The target is a bacterial protein containing a DUF2241 domain, and the sequence shown may be just one domain of it. The site, bound here by a nanobody, is mostly helical and mixes small hydrophobic side chains with polar and charged ones.

Target sequence: MPGETDLARMLATLDVVQRPGRFAFVTGEWPTLAADAAATIHEDEGPTYVVTTEQADAAGAPVDFEAAWLTLTVHSALEAVGLTAAFSAVLGEAGIPCNVLAGYHHDHLLVPADRADEAVSVLRSLAG

Starting nanobody: QVQLQESGGGLVQAGGSLRLSCAASGSLFFVLADGWYRQAPGKQRELVAAIYRNGYTRYANSVKGRFTISRDNAANTVYLQMNSLKPEDTAVYYCNVLDLTRDGSVEKYWGQGTQVTVSS

Structure prediction before any mutation:
Amino acid sequence: MPGETDLARMLATLDVVQRPGRFAFVTGEWPTLAADAAATIHEDEGPTYVVTTEQADAAGAPVDFEAAWLTLTVHSALEAVGLTAAFSAVLGEAGIPCNVLAGYHHDHLLVPADRADEAVSVLRSLAG
Amino acid sequence: QVQLQESGGGLVQAGGSLRLSCAASGSLFFVLADGWYRQAPGKQRELVAAIYRNGYTRYANSVKGRFTISRDNAANTVYLQMNSLKPEDTAVYYCNVLDLTRDGSVEKYWGQGTQVTVSS
């Protein structure tokens, strides 16, 4: 099957890097955040910005959820099947919320900041 | 198709030990994790222990230091060693397996459960 060999190869090489700092999801009109947000999603209700908590605090934007930013080092294959299912499943079984940002080159996961070390351990288990 | 069968439950005095086994049969492709859960009457099923593909383990706080999960990959069997048992450990114990199938989906299989009763 196309993709099966690619999935096994991707899992075998999977590692995780934690981006420094803590991150937040904010929404609304925040002119100072639009230019420097690490990610932006345009939704019908208004934009979502993913920014550091320092950026949110400086702008006066409320922070409801503090996240650690984890990047999967394996190169994302846009047509690959199963990678998202695997990492979402193991985090879900550990009870760790996971917010996926699919980048062109890598998948990124925003998890509760206080669960970051556990999340890294769980994700790295896939390579085993 | 995949079947999990628990064994090793029973009646034991407080302070005693039991070893649960969970044998898997059928076609598993890429096991992500194995776990032991328990459910006491009138309570929600709760995680007891999990073991991940690379051997990383997690335990509920209530059992840390007393219970040990392990896996024999050649036998497709997961174990739960339960030491220093307490009456509050009384529950039906279930194993589960989290499998990534060839088609890229995740399947979760459960055993039928084995009763553990700890008398004071």

Residues are numbered sequentially along each chain, not by an antibody convention. All structures and effects on binding described here are computed, and none has been confirmed by experiment.

On the target, Glu4, Leu7, Ala8 and Leu11 lie in an N-terminal helix, Ala85 to Ala94 in a central helix, and Glu118 to Ala127 in a C-terminal helix followed by Gly128. The nanobody meets them with its three binding loops, CDR1, CDR2 and CDR3, and with framework Tyr37. Every replacement is in the nanobody. Each mutant is built from and compared with the reference, the best design up to that point, initially the starting nanobody.

## Mutant 1

Changing leucine 32 to isoleucine, asparagine 54 to tyrosine and leucine 100 to phenylalanine is predicted to weaken binding greatly. In the reference, these residues, one per loop, rest against target Ala86 and Val90, Ser125, and Leu7, respectively. The mutant has no reliable modelled placement, so crowding by the new rings is only a possibility.

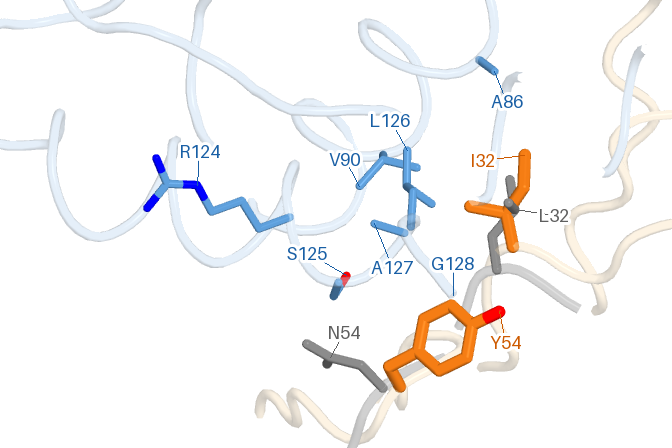
Asparagine 54 to tyrosine and leucine 32 to isoleucine near target Ala86, Val90 and Arg124 to Gly128, with old side chains gray, new ones orange and target residues blue. Here and below, any dashes link polar atoms that lie close in one sampled model; the text goes by what most predictions agree on, which may be fewer bonds.

## Mutant 2

Phenylalanine 29 to leucine, tyrosine 52 to arginine and glycine 104 to leucine are together computed to be highly unfavorable. Again the binding geometry is uncertain. The nanobody's Tyr52, in CDR2, had covered target Val90, Val122 and Ser125, a largely nonpolar patch that probably suits a charge poorly. Its Phe29 had met target Glu4, while Gly104 skirted target Val81, Gly82 and Ala85.

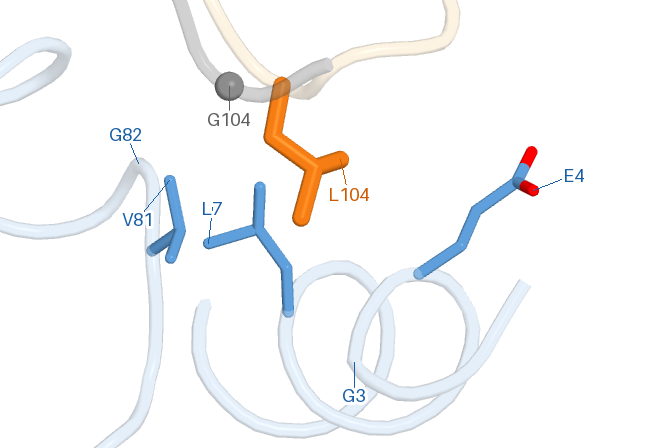
Glycine 104 to leucine, laid onto the reference pose, near target Glu4, Leu7, Val81 and Gly82.

## Mutant 3

With phenylalanine 29 to isoleucine and arginine 102 to threonine, predicted binding is essentially unchanged. Both new side chains, in CDR1 and CDR3, lie against target Glu4 as the old ones did. This contact apparently requires neither a ring nor a positive charge.

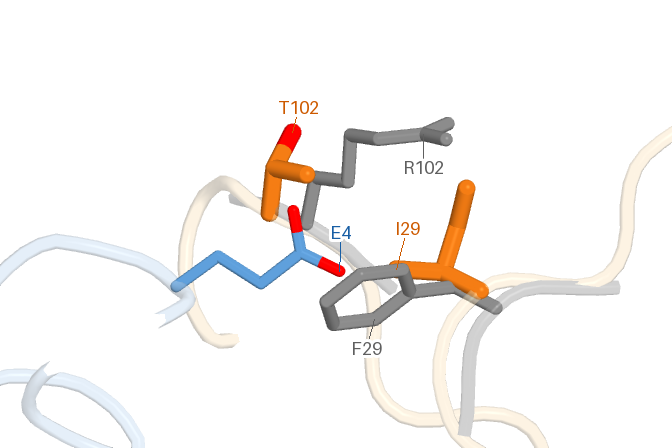
Arginine 102 to threonine and phenylalanine 29 to isoleucine beside target Glu4.

## Mutant 4

Replacing phenylalanine 29 with lysine and arginine 53 with tyrosine is expected to reduce affinity sharply. The nanobody's Lys29 finds no stable partner, although its charge might seem suited to target Glu4. In CDR2, Tyr53 settles against target Leu126, which the arginine only grazed, but Tyr56 slips from target Val122 to Ser125. New hydrogen bonds to target Ser125 and Glu93 evidently do not compensate.

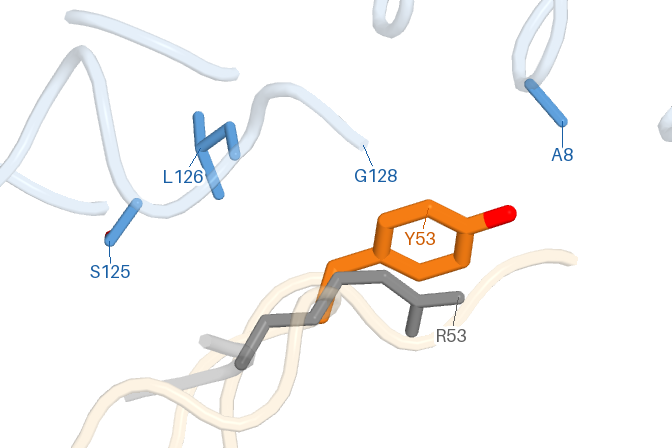
Arginine 53 to tyrosine near target Ser125, Leu126 and Gly128.

## Mutant 5

Tyrosine 56 to histidine, aspartate 103 to glutamate and glycine 104 to alanine are predicted to weaken binding severely. The nanobody's His56 hydrogen-bonds to target Ser121 but gives up the tyrosine's packing against Ser121 and Val122, and its Leu32 moves from target Val90 to Leu126. In CDR3, Ala104 gains contact with target Val81, while Glu103 stays peripheral. The lost cover over the valines may outweigh these gains.

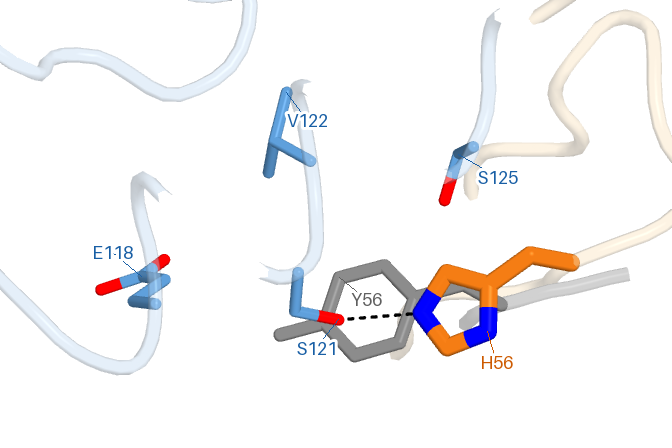
Tyrosine 56 to histidine near target Glu118, Ser121, Val122 and Ser125.

## Mutant 6

The pairing of asparagine 54 to serine with leucine 100 to valine is computed to be strongly unfavorable. The nanobody's Ser54 adds hydrogen bonds to the backbone of target Ser125, but its Tyr56 leaves target Val122 and its Arg58 loses a hydrogen bond to the Ala94 backbone. The shorter Val100 meets target Ala86 instead of Leu7. Local polar gains seem to come at the expense of the wider fit.

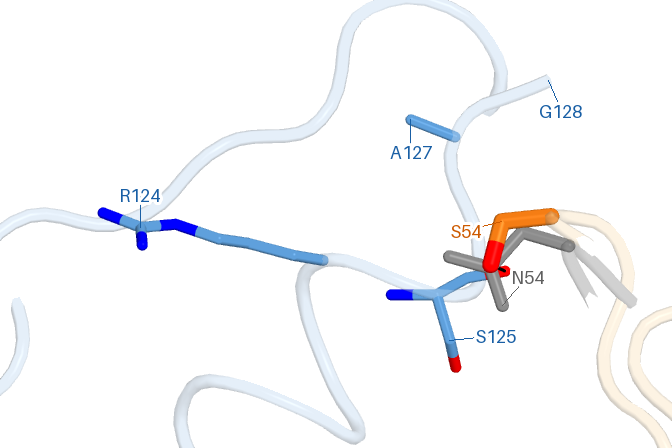
Asparagine 54 to serine near target Arg124, Ser125, Ala127 and Gly128.

## Mutant 7

Asparagine 96 to aspartate and aspartate 103 to asparagine, both in CDR3, are expected to leave affinity about the same. The nanobody's Asp96 puts a negative charge near target Glu93, while Asn103 only brushes target Met1 and Val81. Any repulsion may be offset by new contacts, including a hydrogen bond from nanobody Arg58 to the backbone of that glutamate.

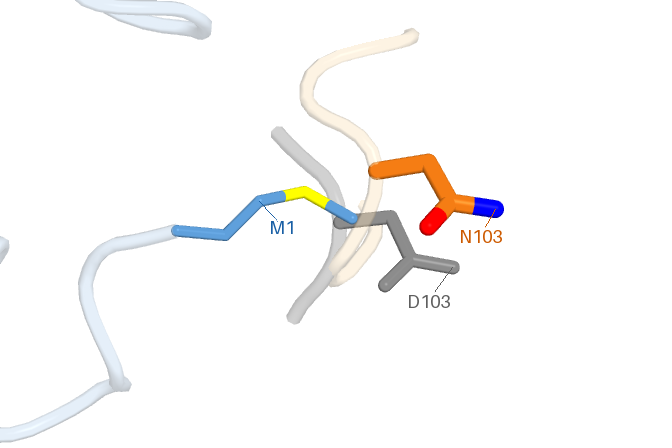
Aspartate 103 to asparagine near target Met1.

## Mutant 8

Combining arginine 53 to lysine, leucine 100 to proline and aspartate 103 to asparagine is predicted to weaken binding greatly. The nanobody's Lys53 and Asn103 remain marginal, like their predecessors. The clearest loss is at Pro100, which scarcely reaches target Leu7. Proline also restricts the backbone and could reshape CDR3, though its effect is not isolated.

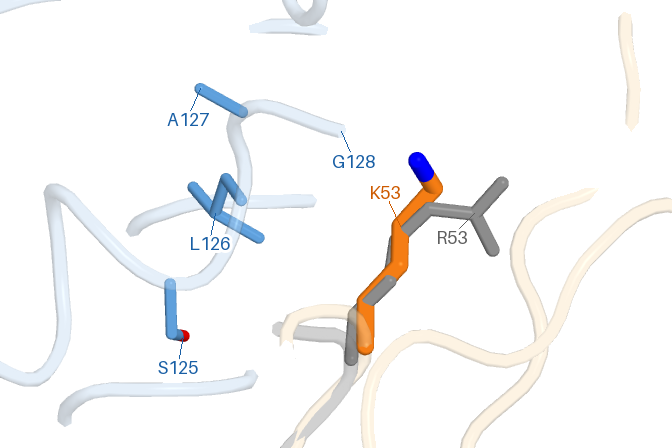
Arginine 53 to lysine near target Ser125 to Gly128.

## Mutant 9

A mutant carrying arginine 53 to leucine, leucine 98 to valine and leucine 100 to phenylalanine is expected to have much lower affinity. No dependable complex emerges to explain why. In the reference, CDR3's Leu98 lies across target Ala89, Val90 and Glu93, and its Leu100 meets target Leu7, so both hydrophobic contacts may be sensitive to shape.

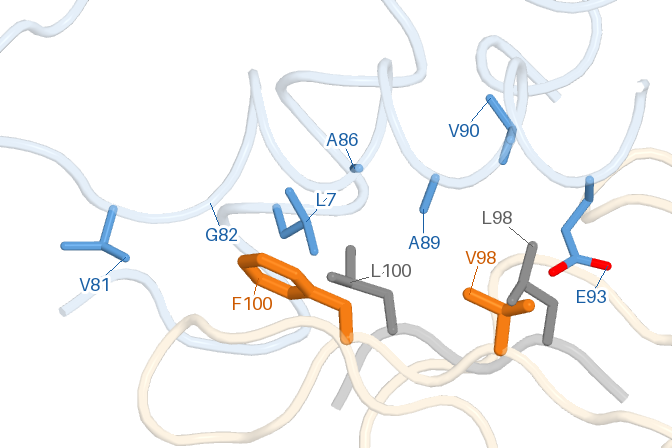
Leucine 100 to phenylalanine and leucine 98 to valine near target Leu7, Ala89, Val90 and Glu93.

## Mutant 10

Tyrosine 52 to phenylalanine, arginine 58 to lysine and lysine 108 to arginine are predicted to strengthen binding. Lacking the hydroxyl, the nanobody's Phe52 keeps target Val90 and Val122 and extends to Glu93 and Ala94, suggesting that a nonpolar ring suits the space between these helices. Lys58 in CDR2 and Arg108 in CDR3 preserve salt bridges to target Glu118 and Glu93, respectively, and nanobody Asn54 gains a hydrogen bond to the target's Ser121 backbone. The individual contributions cannot be separated, and all three replacements enter the new reference.

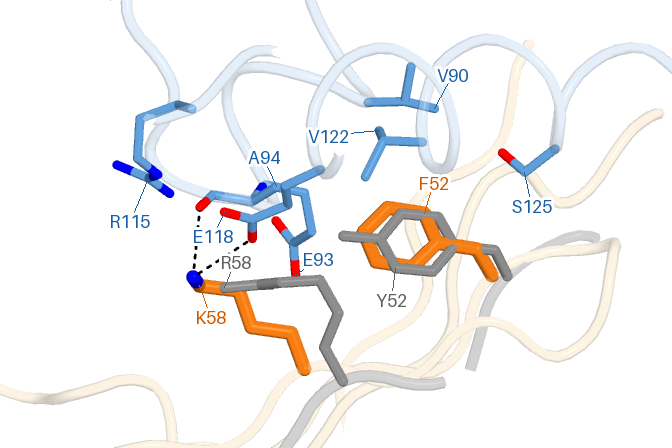
Tyrosine 52 to phenylalanine and arginine 58 to lysine near target Val90, Glu93, Ala94, Glu118 and Val122.

## Mutant 11

Asparagine 54 to tyrosine, leucine 100 to proline and arginine 108 to lysine are computed to be very unfavorable. These positions had engaged target Ser121 and Ser125, Leu7, and Glu93, respectively, but the mutant cannot be placed with confidence. Since lysine 108 formed the salt bridge in the starting nanobody, the tyrosine and proline are the likelier causes.

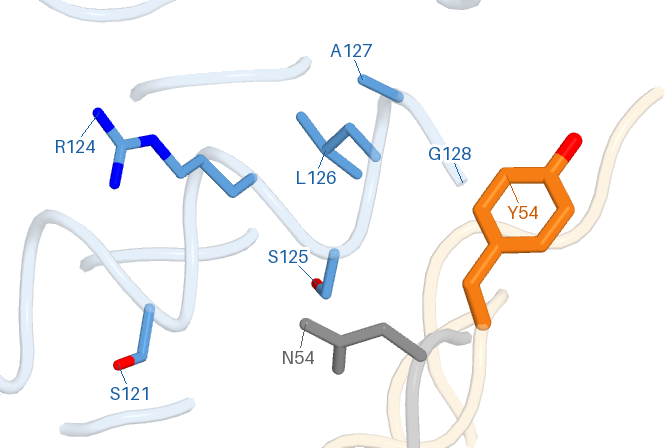
Asparagine 54 to tyrosine near target Ser121 and Arg124 to Gly128.

## Mutant 12

Changing arginine 53 to lysine and asparagine 54 to threonine is expected to reduce affinity. The nanobody's Lys53 only skims target Ser125, where the arginine now rests. Its Thr54 still meets that serine but lacks the hydrogen bond to the target's Ser121 backbone. Both changes appear to loosen CDR2 from the C-terminal helix.

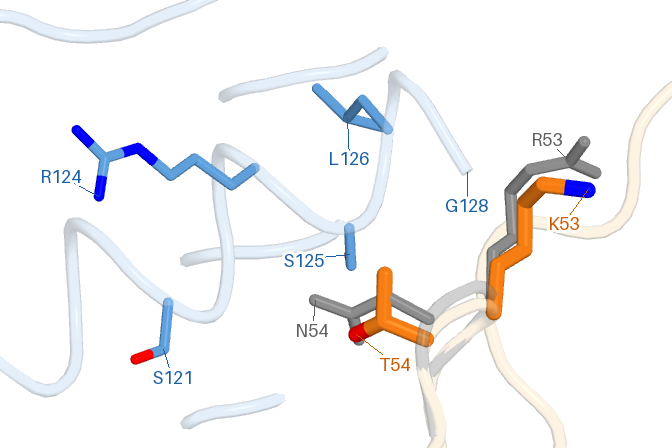
Asparagine 54 to threonine and arginine 53 to lysine near target Ser121, Ser125 and Gly128.

## Mutant 13

Phenylalanine 30 to isoleucine and asparagine 54 to aspartate are expected to enhance affinity. In CDR1, Ile30 keeps target Leu11 and adds Ala8, so a compact branched side chain may fit this helix better. The nanobody's Asp54 gives up the hydrogen bond to target Ser121 but touches both Ser125 and Gly128. Its neighbor Arg53 now hydrogen-bonds to the target's Leu126 backbone and lies against Gly128, though nanobody Tyr56 loses contact with target Glu118. Either replacement could account for the gain, and both are carried into the new reference.

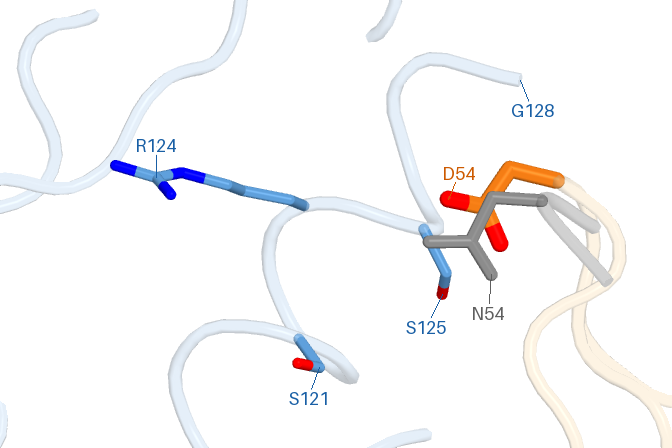
Asparagine 54 to aspartate near target Ser121, Arg124, Ser125 and Gly128.

## Mutant 14

Within CDR2, arginine 53 to leucine, aspartate 54 to threonine and tyrosine 56 to valine are predicted to weaken binding drastically. The nanobody's Leu53 touches target Leu126, but its side chain cannot supply the arginine's hydrogen bond. Thr54 bonds to the target's Ser125 backbone, while Val56 abandons target Ser121 and Val122 for Ser125, and Phe52 loses target Ala94. The loop seems to trade broad coverage for contacts clustered at the helix end.

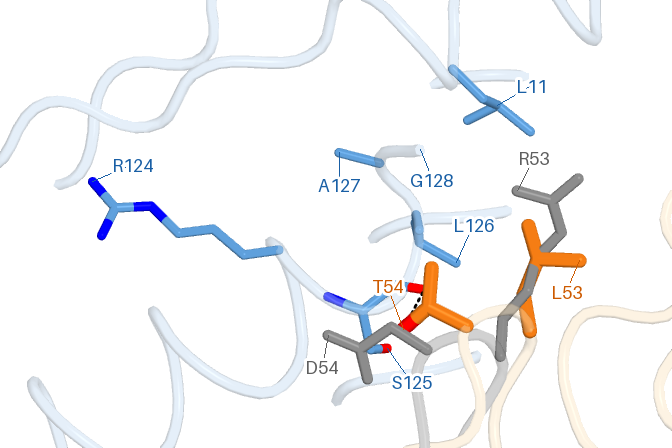
Aspartate 54 to threonine and arginine 53 to leucine near target Ser125 to Gly128.

## Mutant 15

Aspartate 54 to glutamine, threonine 101 to leucine and arginine 102 to serine are computed to be unfavorable. The nanobody's Gln54 retains target Ser125 and Gly128, and Leu101 remains only loosely near target Leu7. Ser102 loses both the packing and the salt bridge that arginine makes with target Glu4 in this reference. That loss may matter, since the threonine tolerated in mutant 3 kept the packing.

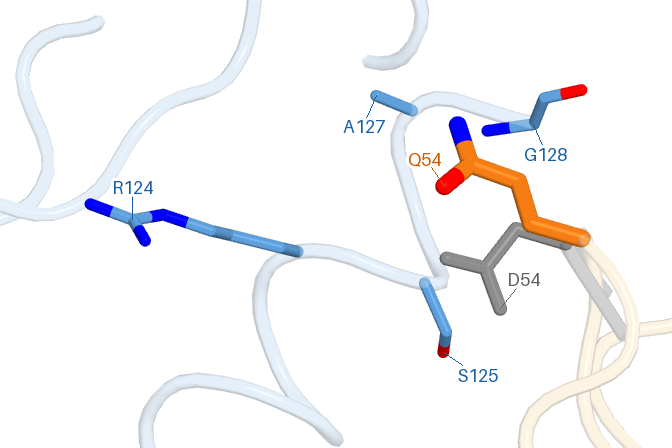
Aspartate 54 to glutamine near target Arg124, Ser125 and Gly128.

## Mutant 16

Aspartate 54 to glycine with leucine 100 to valine is predicted to weaken binding. The nanobody's Gly54 makes a backbone hydrogen bond with target Ser125 but has no side chain to rest against it or Gly128. Val100 holds target Leu7 yet loses Gly82, and nearby Arg102 no longer lies against target Glu4. Both smaller residues probably leave the interface underfilled.

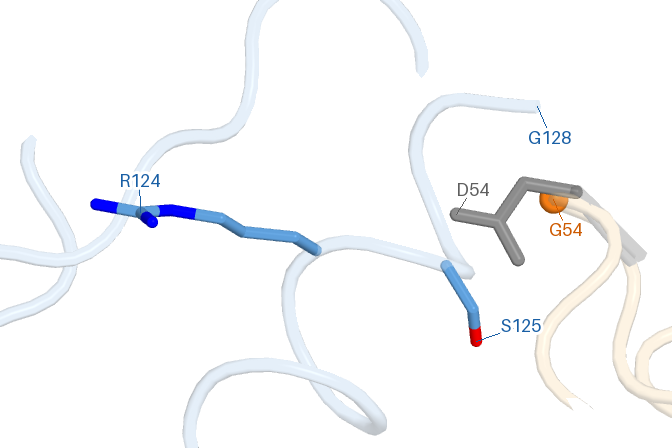
Aspartate 54 to glycine near target Arg124, Ser125 and Gly128.

## Mutant 17

Leucine 32 to isoleucine, phenylalanine 52 to arginine and arginine 108 to lysine are expected to reduce affinity greatly. The nanobody shifts on the target. Its Arg52 leaves the patch around target Val90 and Val122 for a salt bridge with Glu118, and Lys108 loses its hold on target Glu93. Ile32 keeps target Val90 but not Ala86, while Phe29 takes over target Ala8 and Leu11 from Ile30. The new salt bridge appears a poor substitute for the ring's packing.

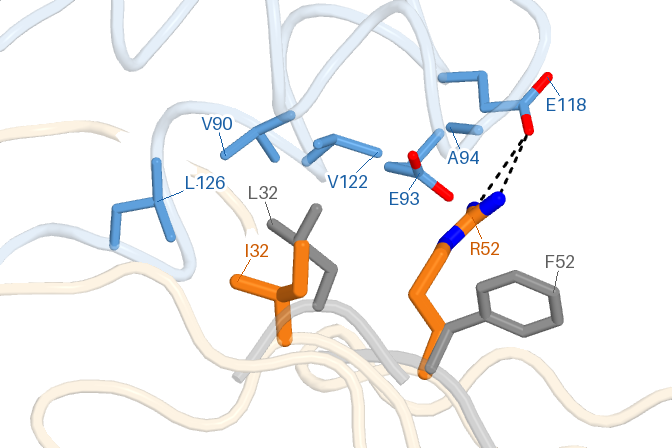
Phenylalanine 52 to arginine and leucine 32 to isoleucine, with the old nanobody laid onto the new pose, near target Val90, Glu93, Glu118 and Val122.

## Mutant 18

Phenylalanine 29 to methionine, leucine 32 to threonine and arginine 102 to asparagine are computed to be markedly unfavorable. Neither Met29 nor Asn102 of the nanobody holds target Glu4. Its Thr32 keeps target Val90 but exchanges Ala86 for Leu126, its Ile30 loses target Ala8 and Leu11, and its Arg53 loses the backbone hydrogen bond. Much of the grip on the N-terminal helix disappears, which plausibly explains the result.

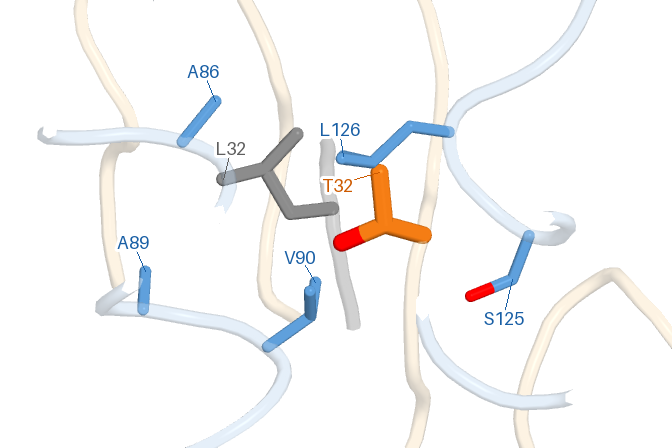
Leucine 32 to threonine near target Ala86, Val90 and Leu126.

## What the target asks of a binder

The best design overall is mutant 13, carrying phenylalanine 30 to isoleucine, tyrosine 52 to phenylalanine, asparagine 54 to aspartate, arginine 58 to lysine and lysine 108 to arginine. Its interface is modelled with confidence, and it is predicted to bind far more strongly than the starting nanobody.

Final nanobody: QVQLQESGGGLVQAGGSLRLSCAASGSLFIVLADGWYRQAPGKQRELVAAIFRDGYTKYANSVKGRFTISRDNAANTVYLQMNSLKPEDTAVYYCNVLDLTRDGSVERYWGQGTQVTVSS

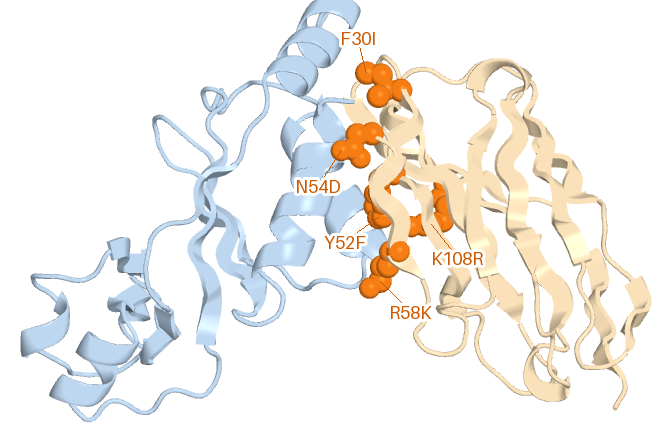
The whole final complex, with the target pale blue, the nanobody pale orange and side chains that differ from the start as orange spheres.

The predictions favor a hydrophobic center in which nanobody Phe52 and Leu32 cover target Val90, with Tyr56 over target Ser121 and Val122, and Leu98 and Val106 along the central helix. On the target's N-terminal helix they favor aliphatic side chains, with nanobody Ile30 against Ala8 and Leu11 and nanobody Leu100 against Leu7. Positions 29 and 102 tolerate some change, apparently provided they still meet target Glu4.

Around this center, the favored contacts are polar. The nanobody's Arg108 and Tyr37 engage target Glu93, its Lys58 pairs with target Glu118, and its Arg53 and Asp54 hold the end of the C-terminal helix.

Because replacements always came in groups, advice on any one position is an inference. The predictions argue against arginine at nanobody position 52, tyrosine at 54, smaller residues at 56, and the substitutes tried for Leu32, Arg53 and Leu100. Above all, they disfavor gaining a hydrogen bond or salt bridge at the cost of packing across the helices.